The binder covers a largely β-strand surface of a DUF4174 domain-containing protein from Alphaproteobacteria, where hydrophobic side chains lie among polar and charged ones.

Target sequence: MLGLAAVVAGPVLAQKTAPQGWLLQEQVMSGINDLTLAWYAPGSGDVLAAFNCQKGYSDVVFTAYTDRPKAGTKAAKLALKNGMQHVVMEAISGDMHGRYSVGGITSFQSELVDLLKGPFTILVDGVEVGRFSTTTAQKEFDRIIAACPPRAARN

Starting binder, a nanobody: QVQLVETGGGLVQAGGSLRLSCAASGRTISTYSMAWFRQAPGTEREFVALIKPDGSTLYADSVKGRFVISRDNDKNMAYLQMNSLKSEDTAIYYCGADRSTDVLRWWRGPDIDYWGQGTQVTVSS

This is the structural model for those sequences.
Amino acid sequence: MLGLAAVVAGPVLAQKTAPQGWLLQEQVMSGINDLTLAWYAPGSGDVLAAFNCQKGYSDVVFTAYTDRPKAGTKAAKLALKNGMQHVVMEAISGDMHGRYSVGGITSFQSELVDLLKGPFTILVDGVEVGRFSTTTAQKEFDRIIAACPPRAARN
Amino acid sequence: QVQLVETGGGLVQAGGSLRLSCAASGRTISTYSMAWFRQAPGTEREFVALIKPDGSTLYADSVKGRFVISRDNDKNMAYLQMNSLKSEDTAIYYCGADRSTDVLRWWRGPDIDYWGQGTQVTVSS
Repeated sequence: MLGLAAVVAGPVLAQKTAPQGWLLQEQVMSGINDLTLAWYAPGSGDVLAAFNCQKGYSDVVFTAYTDRPKAGTKAAKLALKNGMQHVVMEAISGDMHGRYSVGGITSFQSELVDLLKGPFTILVDGVEVGRFSTTTAQKEFDRIIAACPPRAARN
Repeated sequence: QVQLVETGGGLVQAGGSLRLSCAASGRTISTYSMAWFRQAPGTEREFVALIKPDGSTLYADSVKGRFVISRDNDKNMAYLQMNSLKSEDTAIYYCGADRSTDVLRWWRGPDIDYWGQGTQVTVSS
């Protein structure tokens, strides 16, 4: 005799592959829509670069995760560059999840937006630390750029 | 632990300057990062500037070139020199202290260990 009790579905196990390439995540935290557009390395799933902003605010945090410079080295400049554009920001080093990081604050001004239409190089104090392309993630970049417009000049 | 008291706020004409001070007590701030945040009516608190124990700094894009954060560990003080003030700089300014050097933690702000009570800055046109 099989009596069927109500079956409470157990938790759904996440059966997904490690993330890779550019992924956009949006999350409401304390009433603020926080956006993260991060590059996940194929294989390891390590984040190597990320753009962070909050919808409606102009500040954009850009972070590079790298073994260059070594832990304990103070970084002063972070740049994104292609053949036409060179976006430079003041930067500080830190520890993010046990990895060396270099982060700065910028905004989606026209020079950066144009740079993000294609491949670019990341430099820390003038030293190349990575190369990336946006060609497989144009919609994701369009979304974060639209969410975090730069401050307009008053009047 | 650490108590933070901001001073130096007030009314200022657009284009003018103010210097905010953040006095810490209870512990030396020599191992703490110090930062300023601001909040205008009807908005969320936003990051302004950060200074690490080693003296390196980071600024919100909206204040770069106009504001200068500094510290004096001997006096247990942090400062914000605000120049070329604009009406959009009108806000309550808060000092914060935390041992973290994580840029996102500071920029997001809600989990910072210690906060002051704030000081009002009003920029008239």

Numbering runs sequentially along each chain, without an antibody scheme, and all mutations are in the binder. Nothing here is measured: structures and binding effects alike are computed predictions.

Problem: Imagine the starting design with Gly55Lys + Leu104Arg. How does its affinity compare?

Solution: Predicted affinity is far lower, and no reliable pose emerges. Leu104 in CDR3 originally rests against the target's Asn52, Val61 and Met96, a partly hydrophobic patch that may resist a charge. The CDR2 mutation could also contribute, placing a lysine near the target's Lys74.

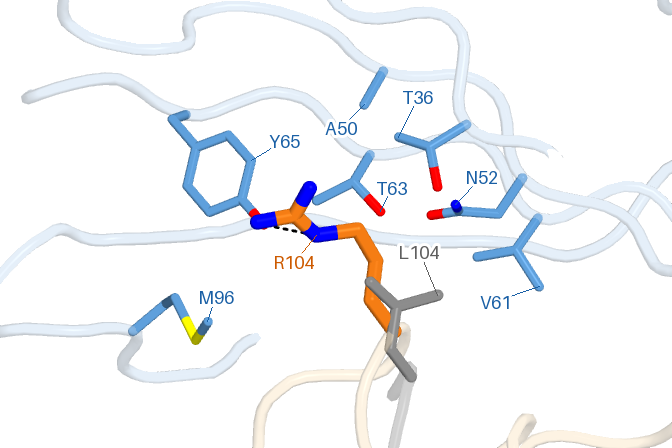
Leu104Arg, with the old side chain gray, the new one orange, and target residues including Asn52, Val61 and Met96 blue. The close-ups each come from a single predicted structure, whose polar contacts are dashed; some don't hold up in repeat predictions, and the text doesn't count them.

Problem: Would Leu50Ser + Gly55His tighten or loosen the grip?

Solution: The modelled grip loosens sharply, leaving the binder's placement uncertain. Beforehand, these CDR2 residues only graze the target, Leu50 at its Ile92 and Gly55 at its Lys74, so direct contacts explain little.

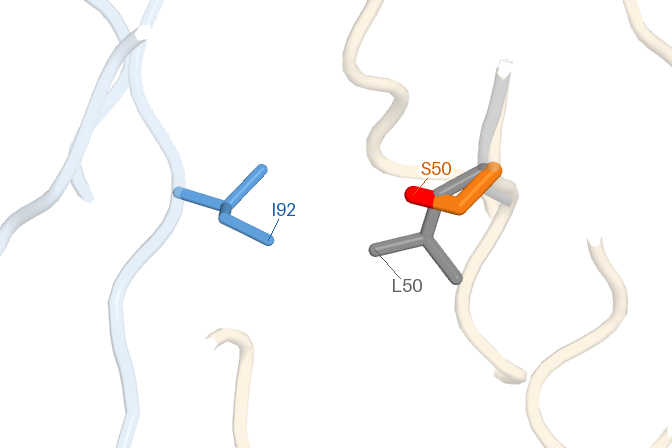
Leu50Ser, overlaid on the earlier pose beside target Ile92.

Problem: What happens to binding with Gly55Trp + Thr101Lys?

Solution: Predicted binding gets much weaker, with no convincing pose. Thr101 in CDR3 only brushes the target's strand from Ile92 to Asp95. Every Gly55 replacement has fared badly, suggesting that CDR2 needs glycine's smallness or flexibility, though none is tested alone.

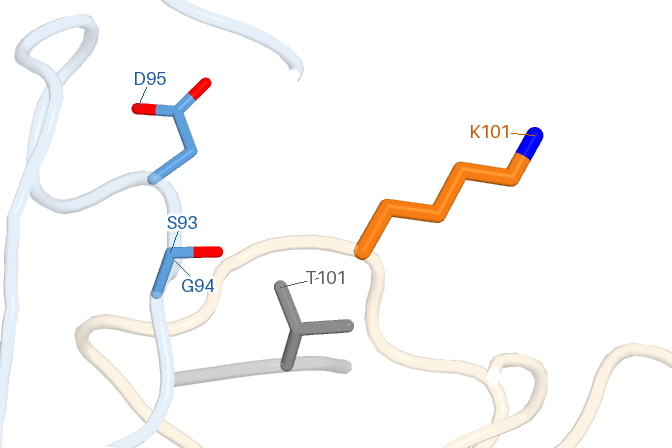
Thr101Lys, overlaid on the earlier pose near target Ser93, Gly94 and Asp95.

Problem: Does Leu50Gln + Leu58Gly disrupt association?

Solution: Yes, computed association is severely disrupted, and the binder cannot be placed reliably. Leu58 in CDR2 lies against the target's Ile92, Gly104 and Ile105. Glycine removes that hydrophobic cover while Gln50 adds polarity nearby, both plausible costs.

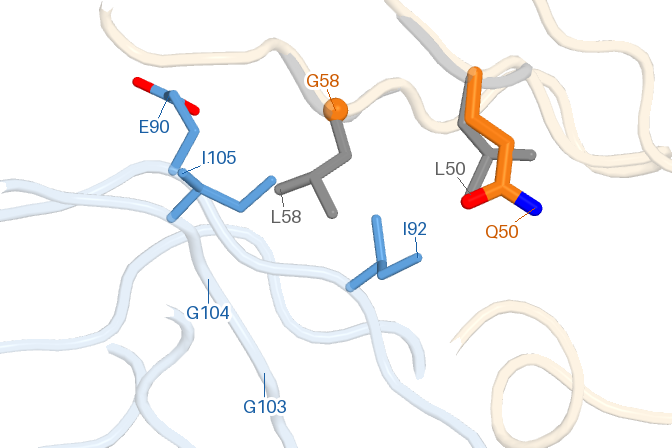
Leu50Gln + Leu58Gly, overlaid on the earlier pose near target Ile92, Gly104 and Ile105.

Problem: Does Lys52Leu + Trp107Arg sacrifice binding strength?

Solution: No, predicted strength improves, and this variant replaces the start as the running best. In CDR3, Arg107 keeps tryptophan's packing against the target's Gln54 and Val61 and adds hydrogen bonds to its Asn52 and Asp59 backbone. In CDR2, Leu52 gives up lysine's hydrogen bond to the target's Ser93 backbone but stays against Ile92, a suitably hydrophobic partner. Either mutation could drive the gain.

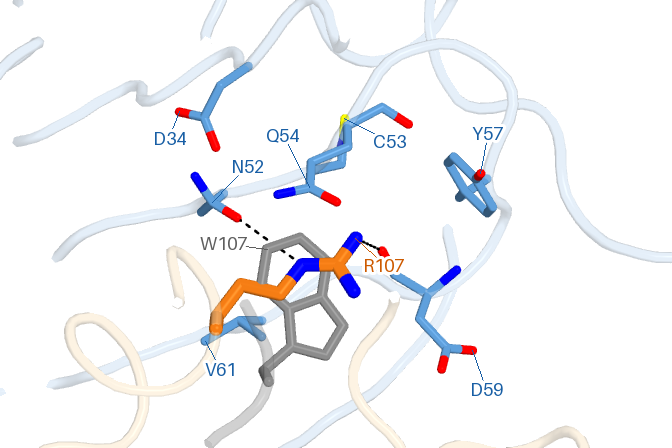
Trp107Arg among target Asn52, Gln54, Asp59 and Val61.

Problem: Does Asp54Tyr + Thr101Arg render the binder less effective?

Solution: Yes, far less effective in the prediction, which yields no dependable pose. In the running best, CDR2's Asp54 touches the target's Lys74, and Thr101 hydrogen-bonds to its Asp95 backbone. Removing an acid beside a lysine may hurt, as may crowding that strand with arginine.

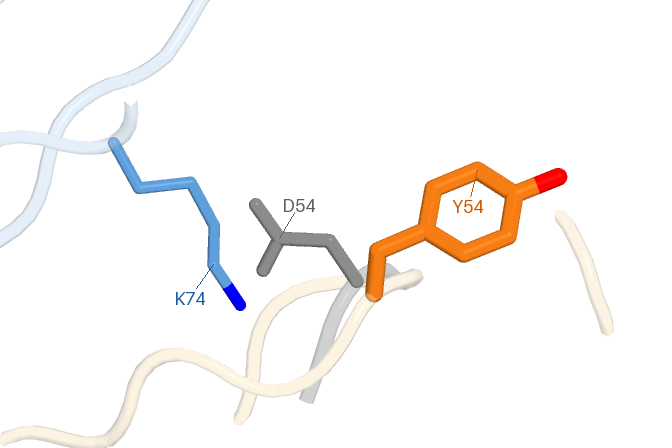
Asp54Tyr, overlaid on the earlier pose beside target Lys74.

Problem: Imagine the running best with Ser56Gly + Asp102Tyr. How does affinity compare?

Solution: Expected affinity is much lower, and the pose is unresolved. Ser56 in CDR2 contacts the target's Ile92, while Asp102 in CDR3 hydrogen-bonds to its Tyr65 and Ser101. A bulky tyrosine probably cannot reproduce that compact polar arrangement.

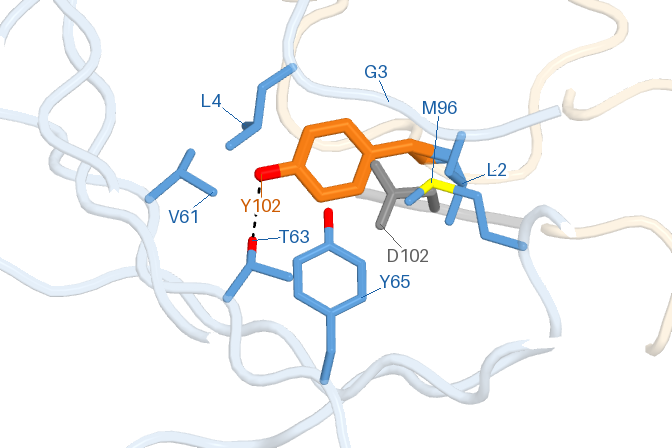
Asp102Tyr with target Thr63, Tyr65 and Met96.

Problem: Would Leu52Phe + Thr101Asp tighten or loosen the grip?

Solution: The predicted grip loosens greatly. Phe52 reaches the target's Ser93 as well as Ile92, but Asp101 loses threonine's hydrogen bond to the target's Asp95 backbone. The binder's Arg108 also stops packing against target Asp34. The added aromatic contact apparently does not compensate.

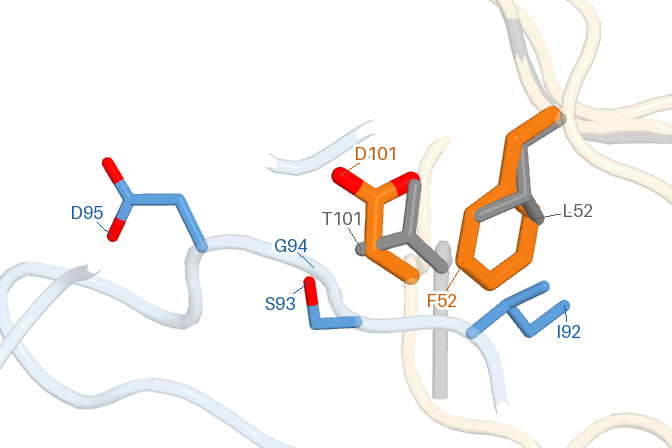
Leu52Phe + Thr101Asp along target Ile92 to Asp95.

Problem: What happens to binding with Leu58Val + Asp111Glu?

Solution: Computed binding gets far weaker. The shorter Val58 retains the target's Ile92 and Ile105 but loses Gly104, while position 111 in CDR3 makes no lasting contact either way. Arg107 loses its hydrogen bonds to the target, suggesting that these conservative changes disturb the wider fit.

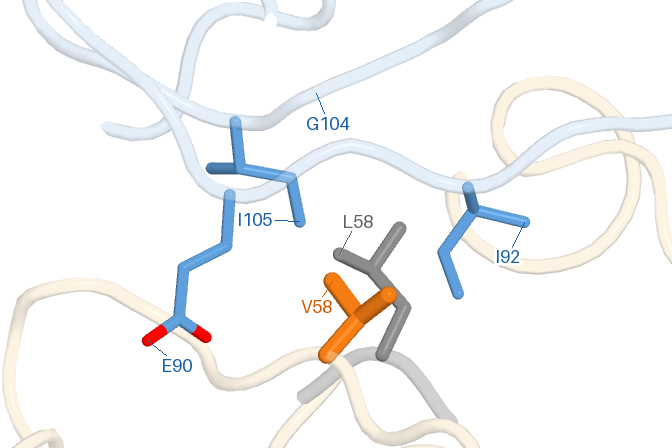
Leu58Val beside target Ile92, Gly104 and Ile105.

Problem: Does Arg99Lys + Thr101Glu disrupt association?

Solution: No, predicted association is promoted, and both mutations join the running best. Glu101 keeps the contact with the target's Gly94 and the hydrogen bond to its Asp95 backbone, and now also packs against Asp95. The binder's Val103 backbone gains a hydrogen bond to target Ser101. Position 99 in CDR3 has no steady contact before or after, though it could act indirectly.

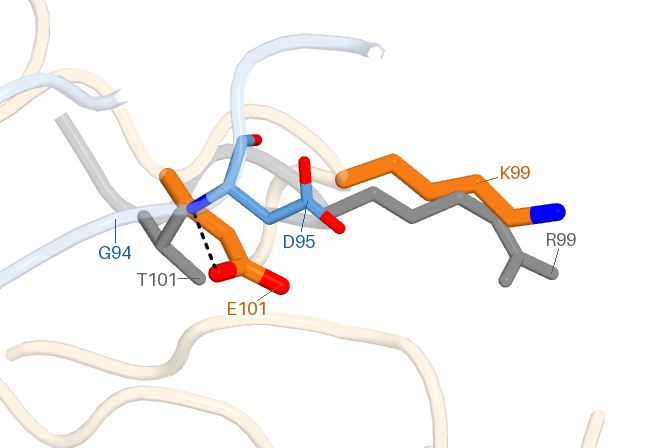
Arg99Lys + Thr101Glu with target Gly94 and Asp95.

Problem: Does Thr57Leu + Arg108Glu sacrifice binding strength?

Solution: Yes, a great deal of modelled strength is lost. Arg108 in CDR3 forms a salt bridge with the target's Asp34, and glutamate puts like charges together instead, the likeliest cause. Position 57 in CDR2 only skims target Ile92 in both designs.

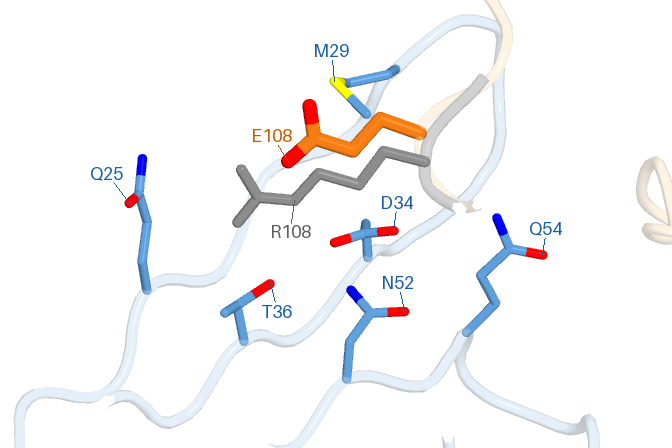
Arg108Glu near target Met29 and Asp34.

Problem: Does Ser56Tyr + Arg107Asn render the binder less effective?

Solution: Yes, it is predicted to be much less effective, with no trustworthy pose. Asparagine is probably too short to span the target's Asn52 and Asp59 backbone as arginine does, and Tyr56 may crowd target Ile92.

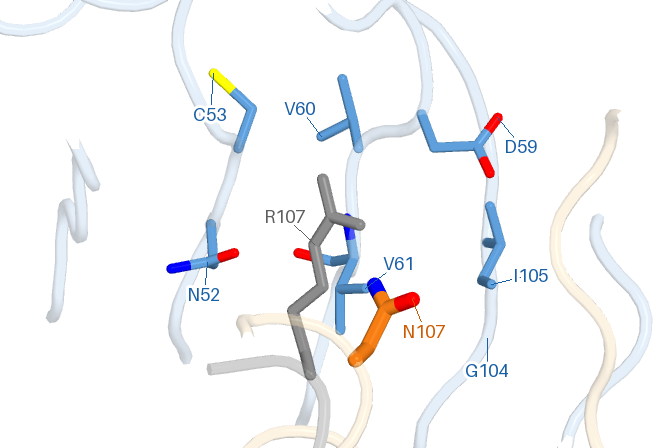
Arg107Asn, overlaid on the earlier pose near target Asn52, Asp59 and Val61.

Problem: Imagine a variant differing only by Leu52Arg + Arg107Met. How does affinity compare?

Solution: Computed affinity is far lower, and the binder shifts. Met107 holds only the target's Val61, losing arginine's hydrogen bonds. Arg52 keeps target Ile92 and bonds to the neighboring Ser93 backbone, but brings positive charge close to the target's Lys74.

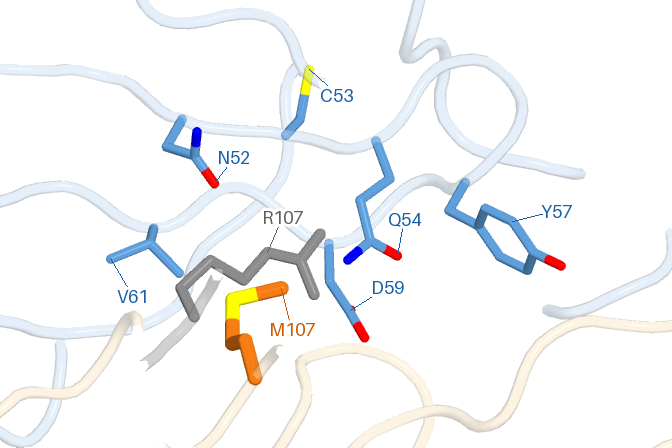
Arg107Met among target Asn52, Gln54, Asp59 and Val61.

Problem: Would Ser56Arg + Asp102Ile tighten or loosen the grip?

Solution: The grip is expected to loosen drastically, and no clear pose remains. Isoleucine's side chain cannot make aspartate's hydrogen bonds to the target's Tyr65 and Ser101. A large, charged Arg56 may also sit poorly against target Ile92.

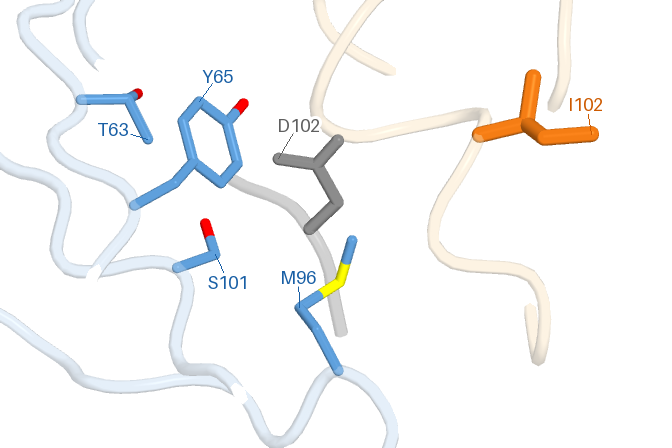
Asp102Ile, overlaid on the earlier pose near target Tyr65, Met96 and Ser101.

Problem: What happens to binding with Leu58Tyr + Tyr59Arg?

Solution: Predicted binding gets much weaker, without a settled pose. Tyrosine may not fit where Leu58 meets the target's Ile92 and Ile105. The neighboring Tyr59 scarcely reaches target Ile105, so any cost of replacing it may be indirect.

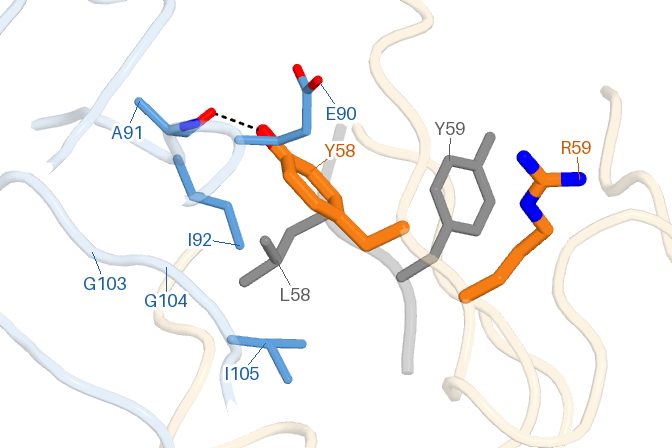
Leu58Tyr + Tyr59Arg with target Ile92 and Ile105.

Problem: Does Thr57Val + Pro110Phe disrupt association?

Solution: No, modelled association is promoted, and both mutations enter the running best. Where Pro110 in CDR3 touches only the target's Met29, phenylalanine also reaches Ile32 and Asp34, and the binder's Leu104 gains contact with target Thr36. Val57, like threonine, merely grazes target Ile92. Broader coverage by the ring is the likelier explanation, although it is not isolated.

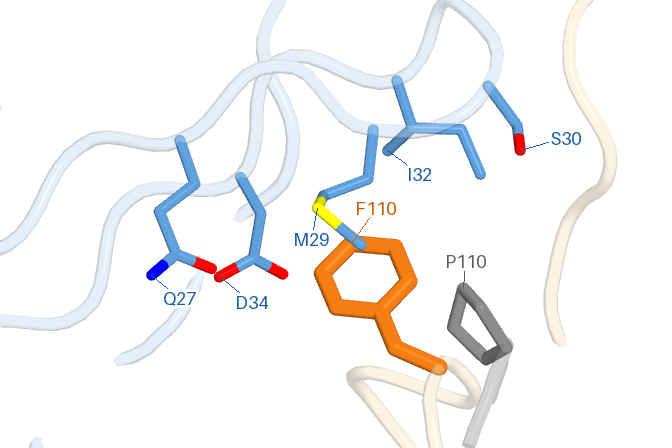
Pro110Phe beside target Met29, Ile32 and Asp34.

Problem: Does Leu52Met + Glu101Lys sacrifice binding strength?

Solution: Yes, predicted strength falls steeply, and the pose moves. Met52 still meets the target's Ile92, but Lys101 loses the bond to its Asp95 backbone and hardly contacts that strand. The binder's Asp102 also lets go of target Tyr65, which probably adds to the loss.

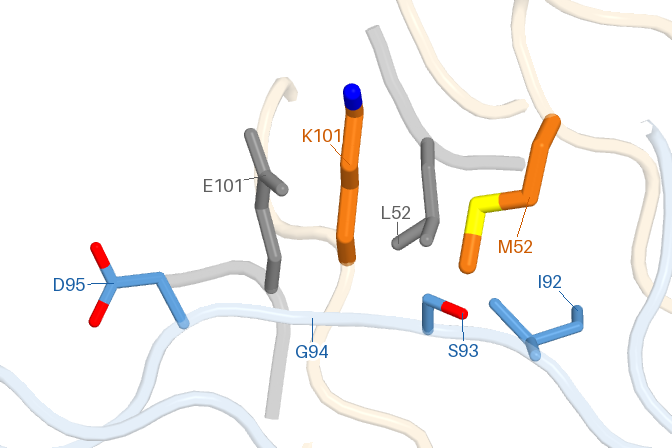
Leu52Met + Glu101Lys along target Ile92 to Asp95.

The best design overall carries Lys52Leu + Thr57Val + Arg99Lys + Thr101Glu + Trp107Arg + Pro110Phe. It is predicted to bind far better than the start, with a confidently modelled interface.

Final sequence: QVQLVETGGGLVQAGGSLRLSCAASGRTISTYSMAWFRQAPGTEREFVALILPDGSVLYADSVKGRFVISRDNDKNMAYLQMNSLKSEDTAIYYCGADKSEDVLRWRRGFDIDYWGQGTQVTVSS

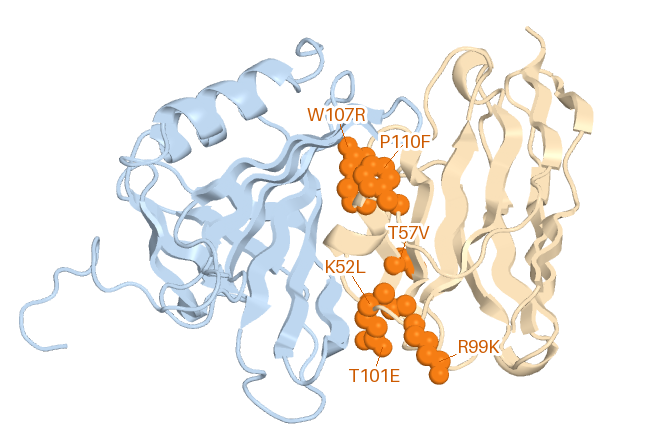
The final complex, with the target pale blue, the binder pale orange, and side chains that differ from the start as orange spheres.

Against this target, the predictions favor a CDR3 that combines well-placed polar groups with hydrophobic cover. Glu101 bonds to the target's Asp95 backbone, Asp102 to its Tyr65 and Ser101, and the long Arg107 to its Asn52 and Asp59 backbone, while Arg108 pairs with its Asp34. Nonpolar Val103 and Leu104 lie against the strands, and aromatic Phe110 covers the target's Met29 and Ile32.

In CDR2, they favor leucines at 52 and 58 and a small serine at 56 around the target's Ile92, with Asp54 forming a salt bridge to its Lys74. The framework's Glu44, Glu46 and Asp61 add contacts that no variant tests directly.

Because the mutations come in pairs, individual preferences remain inferences. With that caution, the predictions argue against replacing the binder's Gly55, making 50 polar, resizing 56 or 58, putting positive charge at 101 or 104, removing the acid at 102, shortening Arg107, or reversing the charge at 108.